# Nanobody design against the sulfur carrier protein ThiS

ThiS is a small bacterial protein that carries sulfur for thiamine biosynthesis.

Target sequence: MMELTVNGKKQQFENVSNIIDLLNALEIQRDQVAVMVNGDVIRRADHPTTQLHDGDAVEIITIVGGGA

Starting nanobody (VHH): QVQLQESGGGLVQAGGSLRLSCAASRSLDNILMVNWYRQPPGMQRELVATILGNGKTNYADSVKGRFTISRDRARNTVYLQMNSLKPEDTGVYYCNALWRLPNGYSAEEYWGQGTQVTVSS

Predicted starting complex, target first:
């Protein structure tokens, strides 16, 4: 059981250890978001290797198109 | 509406240097990240370098030690300094940037139109 603050809300998670686990638990498609952990932007390539810890603050930001 | 304008491309001999610029029509203060991609002739576009909003940088293995990404907040411009250029660095170079929207939950992605870099042997 891990507690994270996700977009400003505290939530409890089972079986979450990295960013991919969190996105799956939230049913969020990986290619449609940018992720920040404790104020640091985490590249998509680094999502599988970025471990989350109890008390981490995570921001998940939806990417929308701005133009061609 | 944000615009990204690349410049600085051209023809250069192997071993030479170029500096690419990506001028943004919007302040970089709230930028999440700026990326440089390149597309070699007949190949897929590949990520070359990234500068994050906090200033952290990352590079593809093929360019580490030769390329440097940087930014000038006063000019709203991101640079790619390319040294020790090789023929395999030839391609169209694209600037890509993400800005956070005012709602705090979304970011807009923008692409430039690209600048050609050609490295002759």
């Amino acid at each position: 059981m891990m507690e994270l603050t996700v977009n400003g809300k505290k939530q409890q998670f089972e079986n979450v250890s990295n960013i991919i686990d969190l996105l799956n638990a939230l049913e969020i498609q990986r290619d449609q978001v940018a992720v920040m952990v404790n104020g640091d932007v985490i590249r998509r390539a680094d999502h599988p290797t970025t471990q989350l810890h109890d008390g981490d603050a995570v921001e998940i930001i939806t990417i929308v198109g701005g133009g061609a | 509406q944000v615009q990204l304008q690349e410049s600085g491309g051209g023809l250069v001999q192997a071993g030479g240097s170029l500096r690419l610029s990506c001028a943004a029509s919007r302040s970089l203060d709230n930028i999440l990240m700026v990326n440089w991609y390149r597309q070699p002739p007949g190949m897929q576009r590949e990520l070359v370098a990234t500068i994050l909003g906090n200033g952290k940088t990352n590079y593809a293995d093929s360019v580490k030690g030769r390329f440097t990404i940087s930014r000038d907040r006063a000019r709203n411009t991101v640079y790619l300094q390319m040294n020790s250029l090789k023929p395999e660095d030839t391609g169209v170079y694209y600037c890509n940037a993400l800005w956070r929207l005012p709602n705090g939950y979304s970011a807009e992605e923008y692409w430039g139109q690209g600048t050609q870099v050609t490295v002759s042997s």

The site covers the target's C-terminal strand and tail, from E59 to G66, and a loop bearing V41 and R43. The nanobody's CDR3 pairs with that strand and tail through backbone hydrogen bonds, while CDR2 faces the loop. Numbering is sequential along each chain, not by an antibody scheme, and all substitutions are in the nanobody. Both the structures and the effects on binding come from computation, not measurement.

Variant 1. S106L/E108R, in CDR3, is predicted to be helpful. L106 rests against target T62, as serine did. R108 keeps the contacts with target V64 and G66 and adds a hydrogen bond to the G65 backbone, whose carbonyl suits an arginine donor better than glutamate. Either substitution could be responsible, and both enter the current lead.

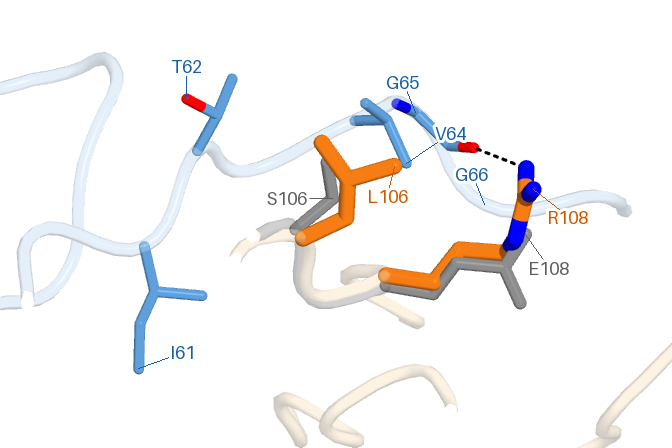
S106L and E108R beside target T62 and V64 to G66, with old side chains gray, new ones orange and target residues blue. Each close-up shows one of several predicted models, with close polar atoms joined by dashes; only those that persist from model to model count as bonds in the text.

Variant 2. N58D/L106S gives a predicted loss. In CDR2, D58 turns a hydrogen bond with target R43 into a salt bridge, while S106 only grazes target I61 and T62. Binder R108 also loses touch with target G65. The new charge pair may cost too much in desolvation, or may be outweighed by removing the leucine.

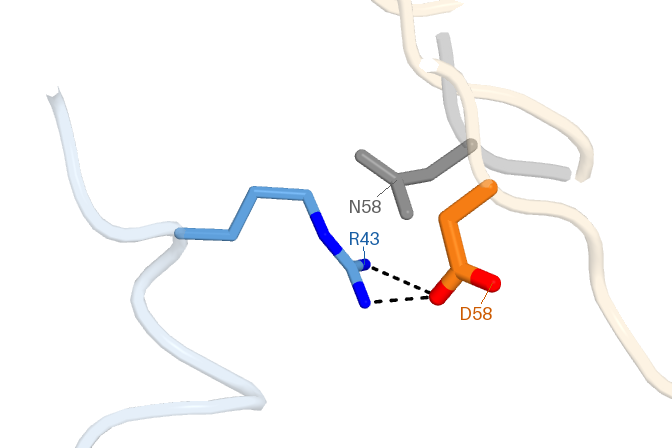
N58D beside target R43.

Variant 3. N58Y/G104N brings a large predicted gain. Y58 gives up the hydrogen bond to target R43 but still lies against it, and an aromatic ring is a good partner for arginine's flat guanidinium group. N104, in CDR3, hardly meets the target, which makes tyrosine the likelier cause, though it is not tested alone. Both are carried forward, despite lost tail contacts at binder R108 and E109.

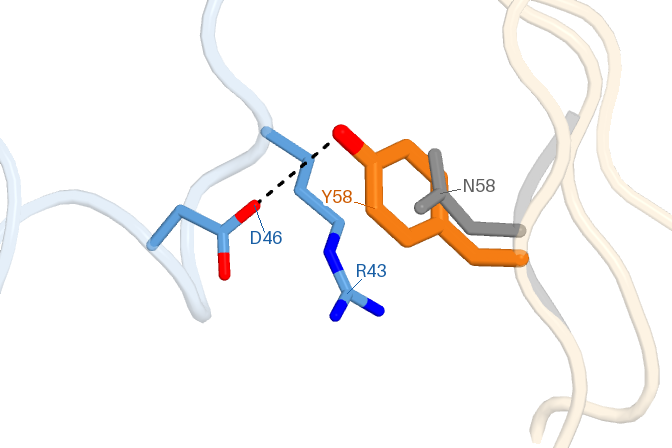
N58Y with target R43 and D46.

Variant 4. Y58W/R100I is predicted to be very harmful. W58 still leans on target R43, but I100, in CDR3, cannot replace arginine's salt bridge to target E59 and only brushes I61. Leaving that acid without its partner is a plausible cause, although the bulkier ring may also contribute.

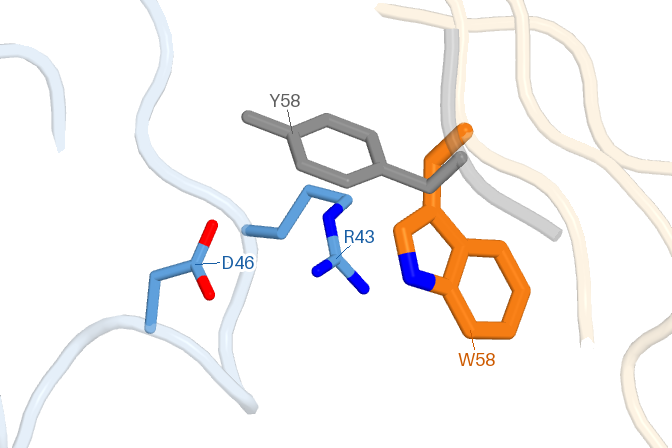
Y58W with target R43 and D46.

Variant 5. For R100Y/Y105A, the predicted loss is large. Y100 contacts target I61 but forfeits the E59 salt bridge. In the current lead, Y105 lies against target N7 and E59 and hydrogen-bonds to the N7 backbone, whereas alanine keeps only the main-chain bond to target T62. Binder N54 also loses its hydrogen bond to target D40. Added backbone bonds from binder E109 to the tail do not appear to compensate.

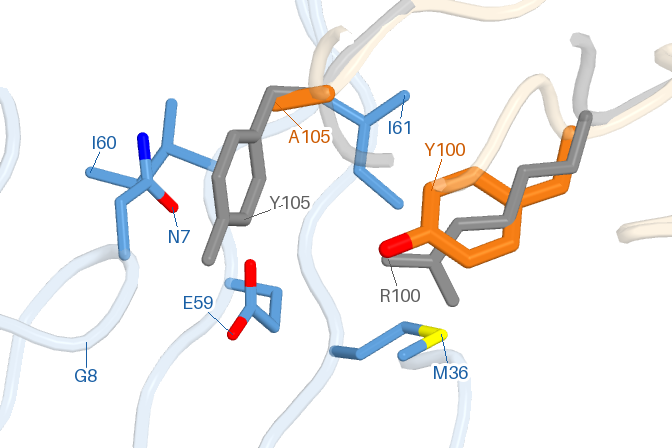
R100Y and Y105A near target N7, E59 and I61.

Variant 6. L98W/Y105R is also predicted to be very harmful. In CDR3, L98 sits against target I63, and tryptophan extends that contact to target A34 and R44. R105 preserves the interactions with target N7 and T62 but no longer rests on E59. The wider contact at 98 may reflect crowding more than a better fit.

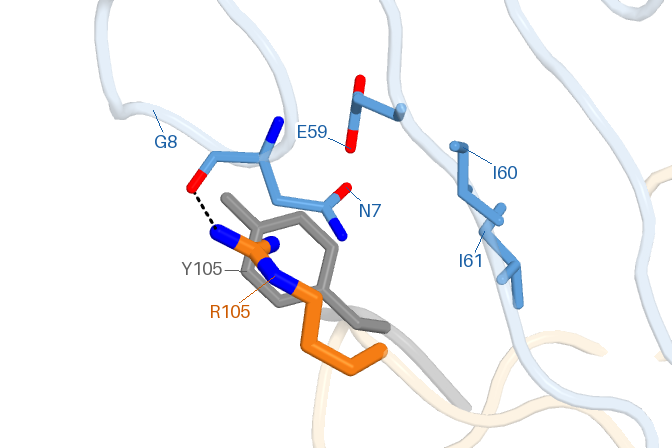
Y105R near target N7 and E59.

Variant 7. R100L/Y105R comes out as a predicted loss. L100 lies against target I61, and the salt bridge to target E59 passes to R105, which also keeps its N7 and T62 contacts. The bond from binder N54 to target D40 disappears. Supplying the charge from another position seems not to reproduce what arginine and tyrosine offer together.

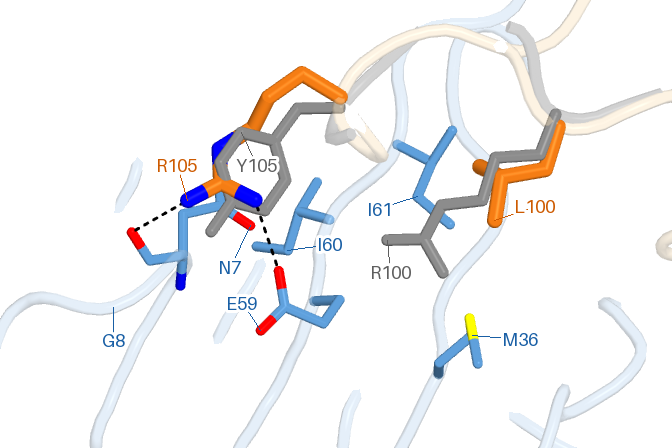
R100L and Y105R near target N7, E59 and I61.

Variant 8. With Y58Q/R108Y, a large loss is predicted. Q58 still touches target R43, and Y108 adds target G66 to the V64 contact. Binder E109 gains tail contacts, while binder N54 loses target D40. The contacts do not explain so large a drop, though removing the ring at 58 or the charge at 108 may matter.

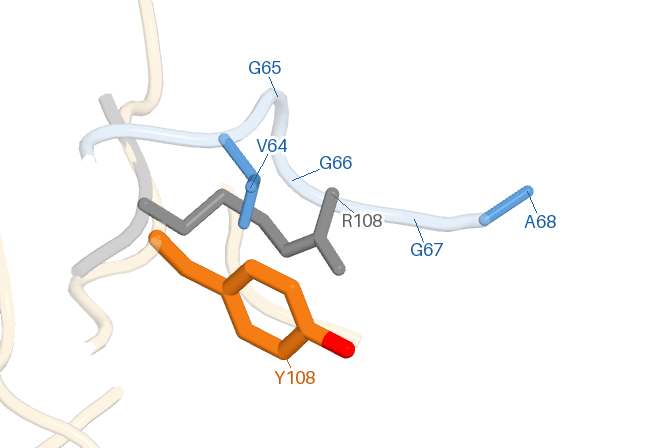
R108Y along the target tail, V64 to A68.

Variant 9. Y58I/L98F is predicted to be harmful. I58 stays against target R43 and F98 against target I63, and binder T50 gains a hydrogen bond to R43. With the same partners retained, shape may be the issue: branched isoleucine lacks tyrosine's flat face, and phenylalanine is bulkier and stiffer than leucine.

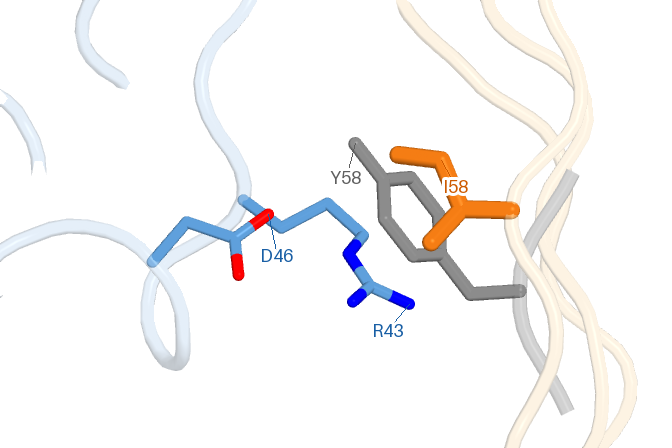
Y58I with target R43 and D46.

Variant 10. L98I/A107L produces a large predicted loss. The complex cannot be modelled reliably, so there are no new contacts to read. In the current lead, L98 meets target I63, and A107 makes backbone hydrogen bonds with target T62 and V64. A larger side chain at 107 or different branching at 98 could upset this pairing.

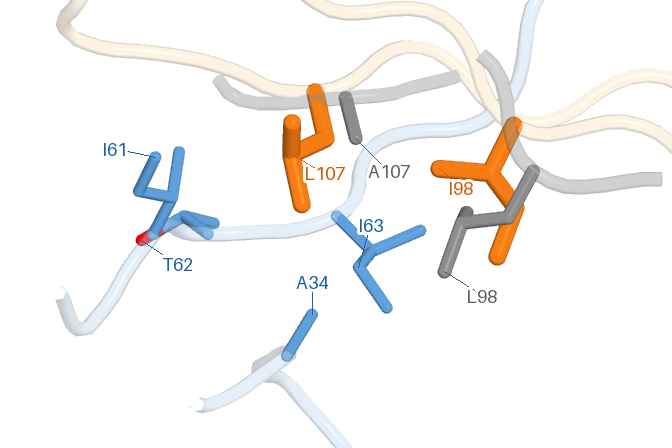
L98I and A107L near target A34, T62 and I63.

Variant 11. L52H/L106K is predicted to be very harmful. H52, in CDR2, still touches target V41 but sets a polar ring against a hydrophobic side chain. K106 only skims target I61, T62 and V64, where leucine sat against T62, and binder N54 loses target D40. Both substitutions trade away nonpolar surface, which may explain the result.

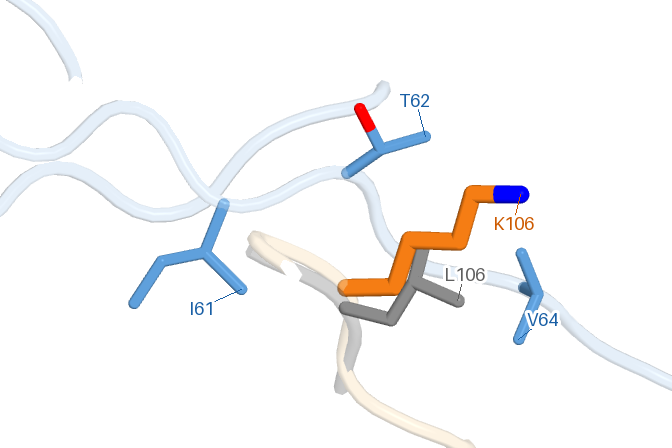
L106K near target I61, T62 and V64.

Variant 12. Y105H/E109Y is predicted to be harmless, with no clear gain. H105 keeps the backbone bond to target T62 but loses N7 and E59. Y109, in CDR3, settles against target I63, which glutamate only grazed, and binder R100 picks up target I61. These changes may cancel, and the current lead stays as it is.

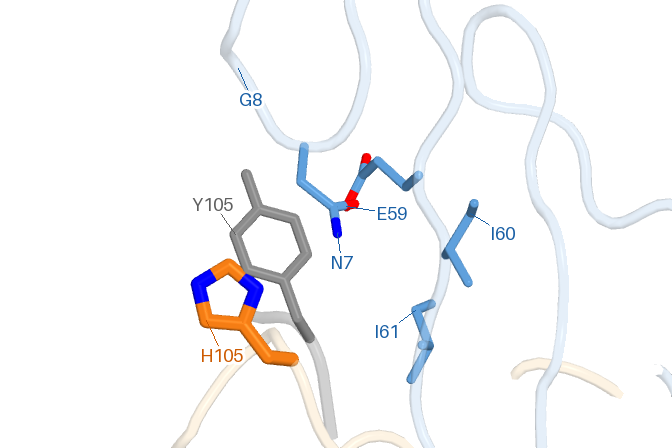
Y105H near target N7 and E59.

Variant 13. A loss is predicted for M33L/Y58R. Position 33, in CDR1, has only marginal contact with target V41 either way. R58 stays against target R43 but brings a second positive charge close to it, so repulsion and the missing ring are the likelier causes.

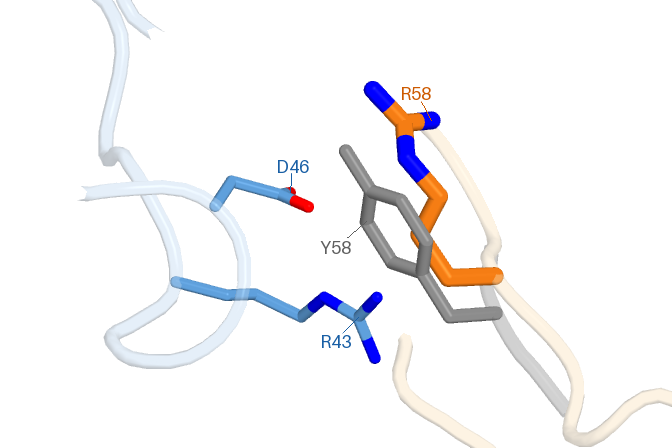
Y58R with target R43 and D46.

Variant 14. N104S/E109R gives a predicted gain. S104 has no lasting target contact, and R109, like glutamate, only brushes target I63 and V64. Binder R100 adds contact with target I61, but it did so in variant 12 without a gain. The contacts leave this result unexplained, although a more positive CDR3 might help at longer range. Both substitutions join the current lead.

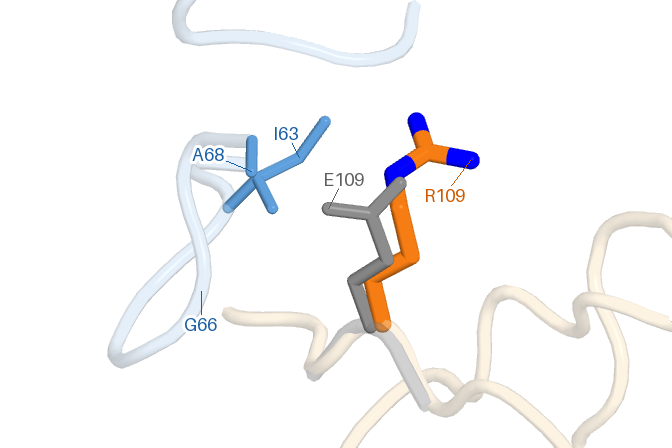
E109R near target I63, G66 and A68.

Variant 15. N54D/L98G is predicted to be very harmful, and no dependable model of the complex emerges. In the current lead, N54 in CDR2 hydrogen-bonds to target D40, so aspartate would place acid next to acid. Glycine removes the side chain that covers target I63. Either could destabilize the interface.

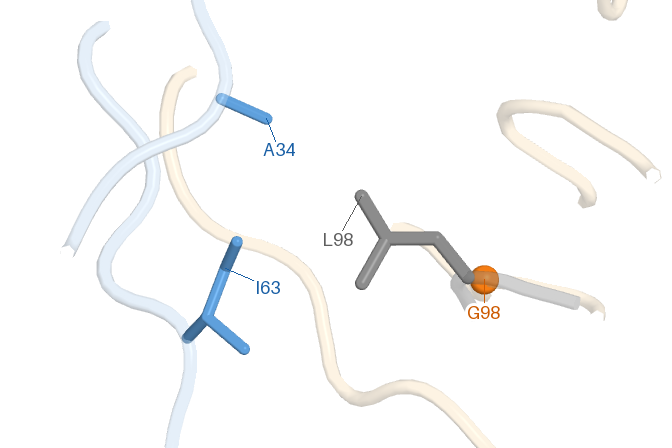
L98G near target A34 and I63, with the variant laid onto the earlier design's pose.

Variant 16. Y105S/R108M results in a predicted loss. S105 retains the backbone bond to target T62 but no longer reaches N7 or E59. M108 touches target V64 as arginine did, without the charge. Histidine lost the same contacts at 105 in variant 12, but here no new contact appears that might offset them.

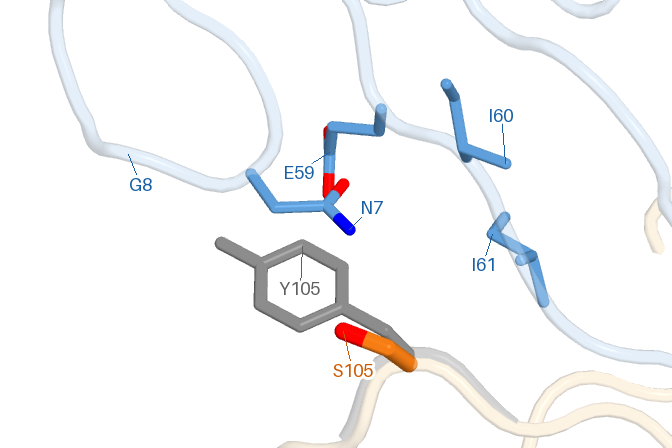
Y105S near target N7 and E59.

Variant 17. For L32F/Y105R, the prediction is a large loss. F32, in CDR1, keeps target V41 and I61 and also reaches M36. R105 adds a hydrogen bond to target N7 but leaves E59, and binder R100 loses target I61. Phenylalanine may crowd this patch, but arginine at 105 has accompanied a loss each time, so the cause is uncertain.

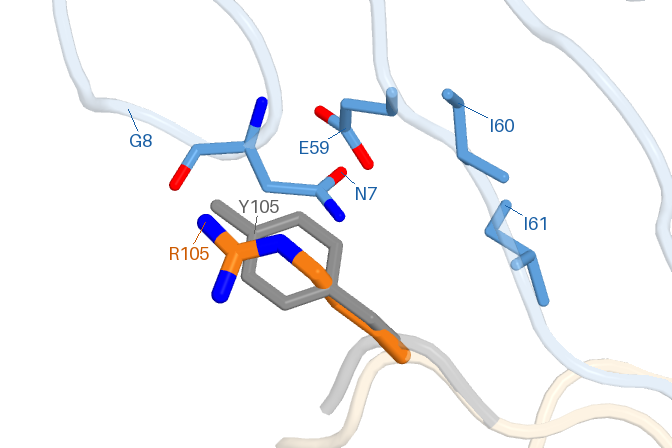
Y105R near target N7 and E59.

Variant 18. Y58N/L106S, which restores two starting residues, is predicted to be harmful. N58 regains its hydrogen bond to target R43 but lacks the one that Y58 makes to target D46 in the current lead. Leucine and serine at 106 both touch the target only lightly here, which points to the missing tyrosine as the more probable cause.

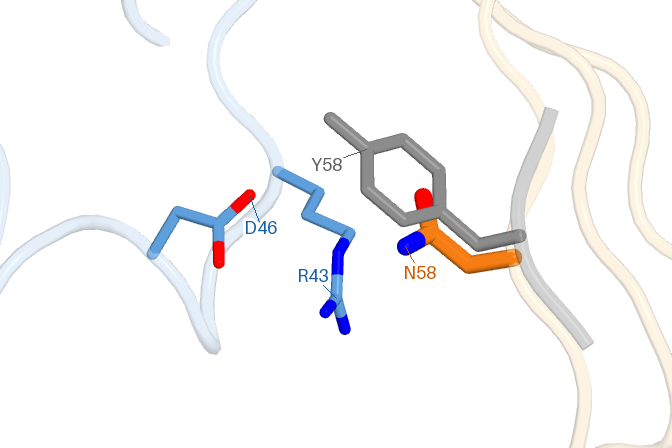
Y58N with target R43 and D46.

The best design overall is variant 14, which differs from the start by N58Y/G104S/S106L/E108R/E109R. It shows a large predicted gain over the start, and its interface is modelled with confidence.

Final sequence: QVQLQESGGGLVQAGGSLRLSCAASRSLDNILMVNWYRQPPGMQRELVATILGNGKTYYADSVKGRFTISRDRARNTVYLQMNSLKPEDTGVYYCNALWRLPNSYLARRYWGQGTQVTVSS

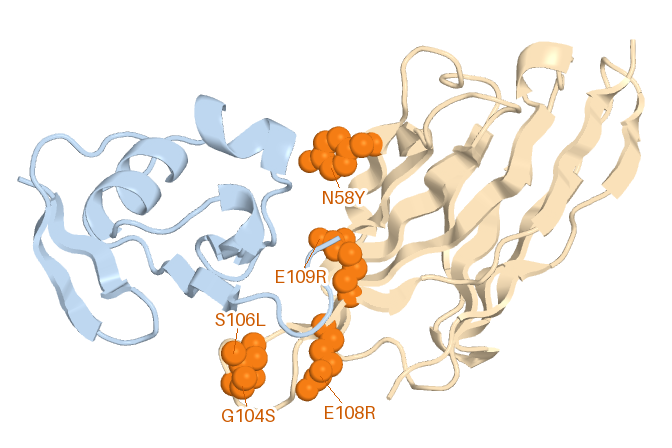
The final complex, with the target pale blue, the nanobody pale orange and side chains that differ from the start as orange spheres.

The predictions favor a CDR3 that pairs with target T62 and V64 through the backbones of Y105 and a small A107. Around this pairing, they favor arginine at 100 for target E59 and tyrosine at 105 for target N7 and E59, though histidine is tolerated alongside Y109. Leucines at 32, 52 and 98 cover the target's hydrophobic V41, I61 and I63. In CDR2, tyrosine at 58 serves both target R43 and D46, and a neutral hydrogen-bond donor at 54 suits target D40. Leucine at 106 and arginines at 108 and 109 belong to variants with predicted gains, but their roles are less clear.

The predictions disfavor removing R100 or Y58, adding bulk at 32, 98 or 107, putting polar residues at 52 or 106, and placing like charges beside target R43 or D40. Extra contacts alone are no assurance of a predicted gain. Because every variant changes two positions, these preferences remain inferences from paired substitutions.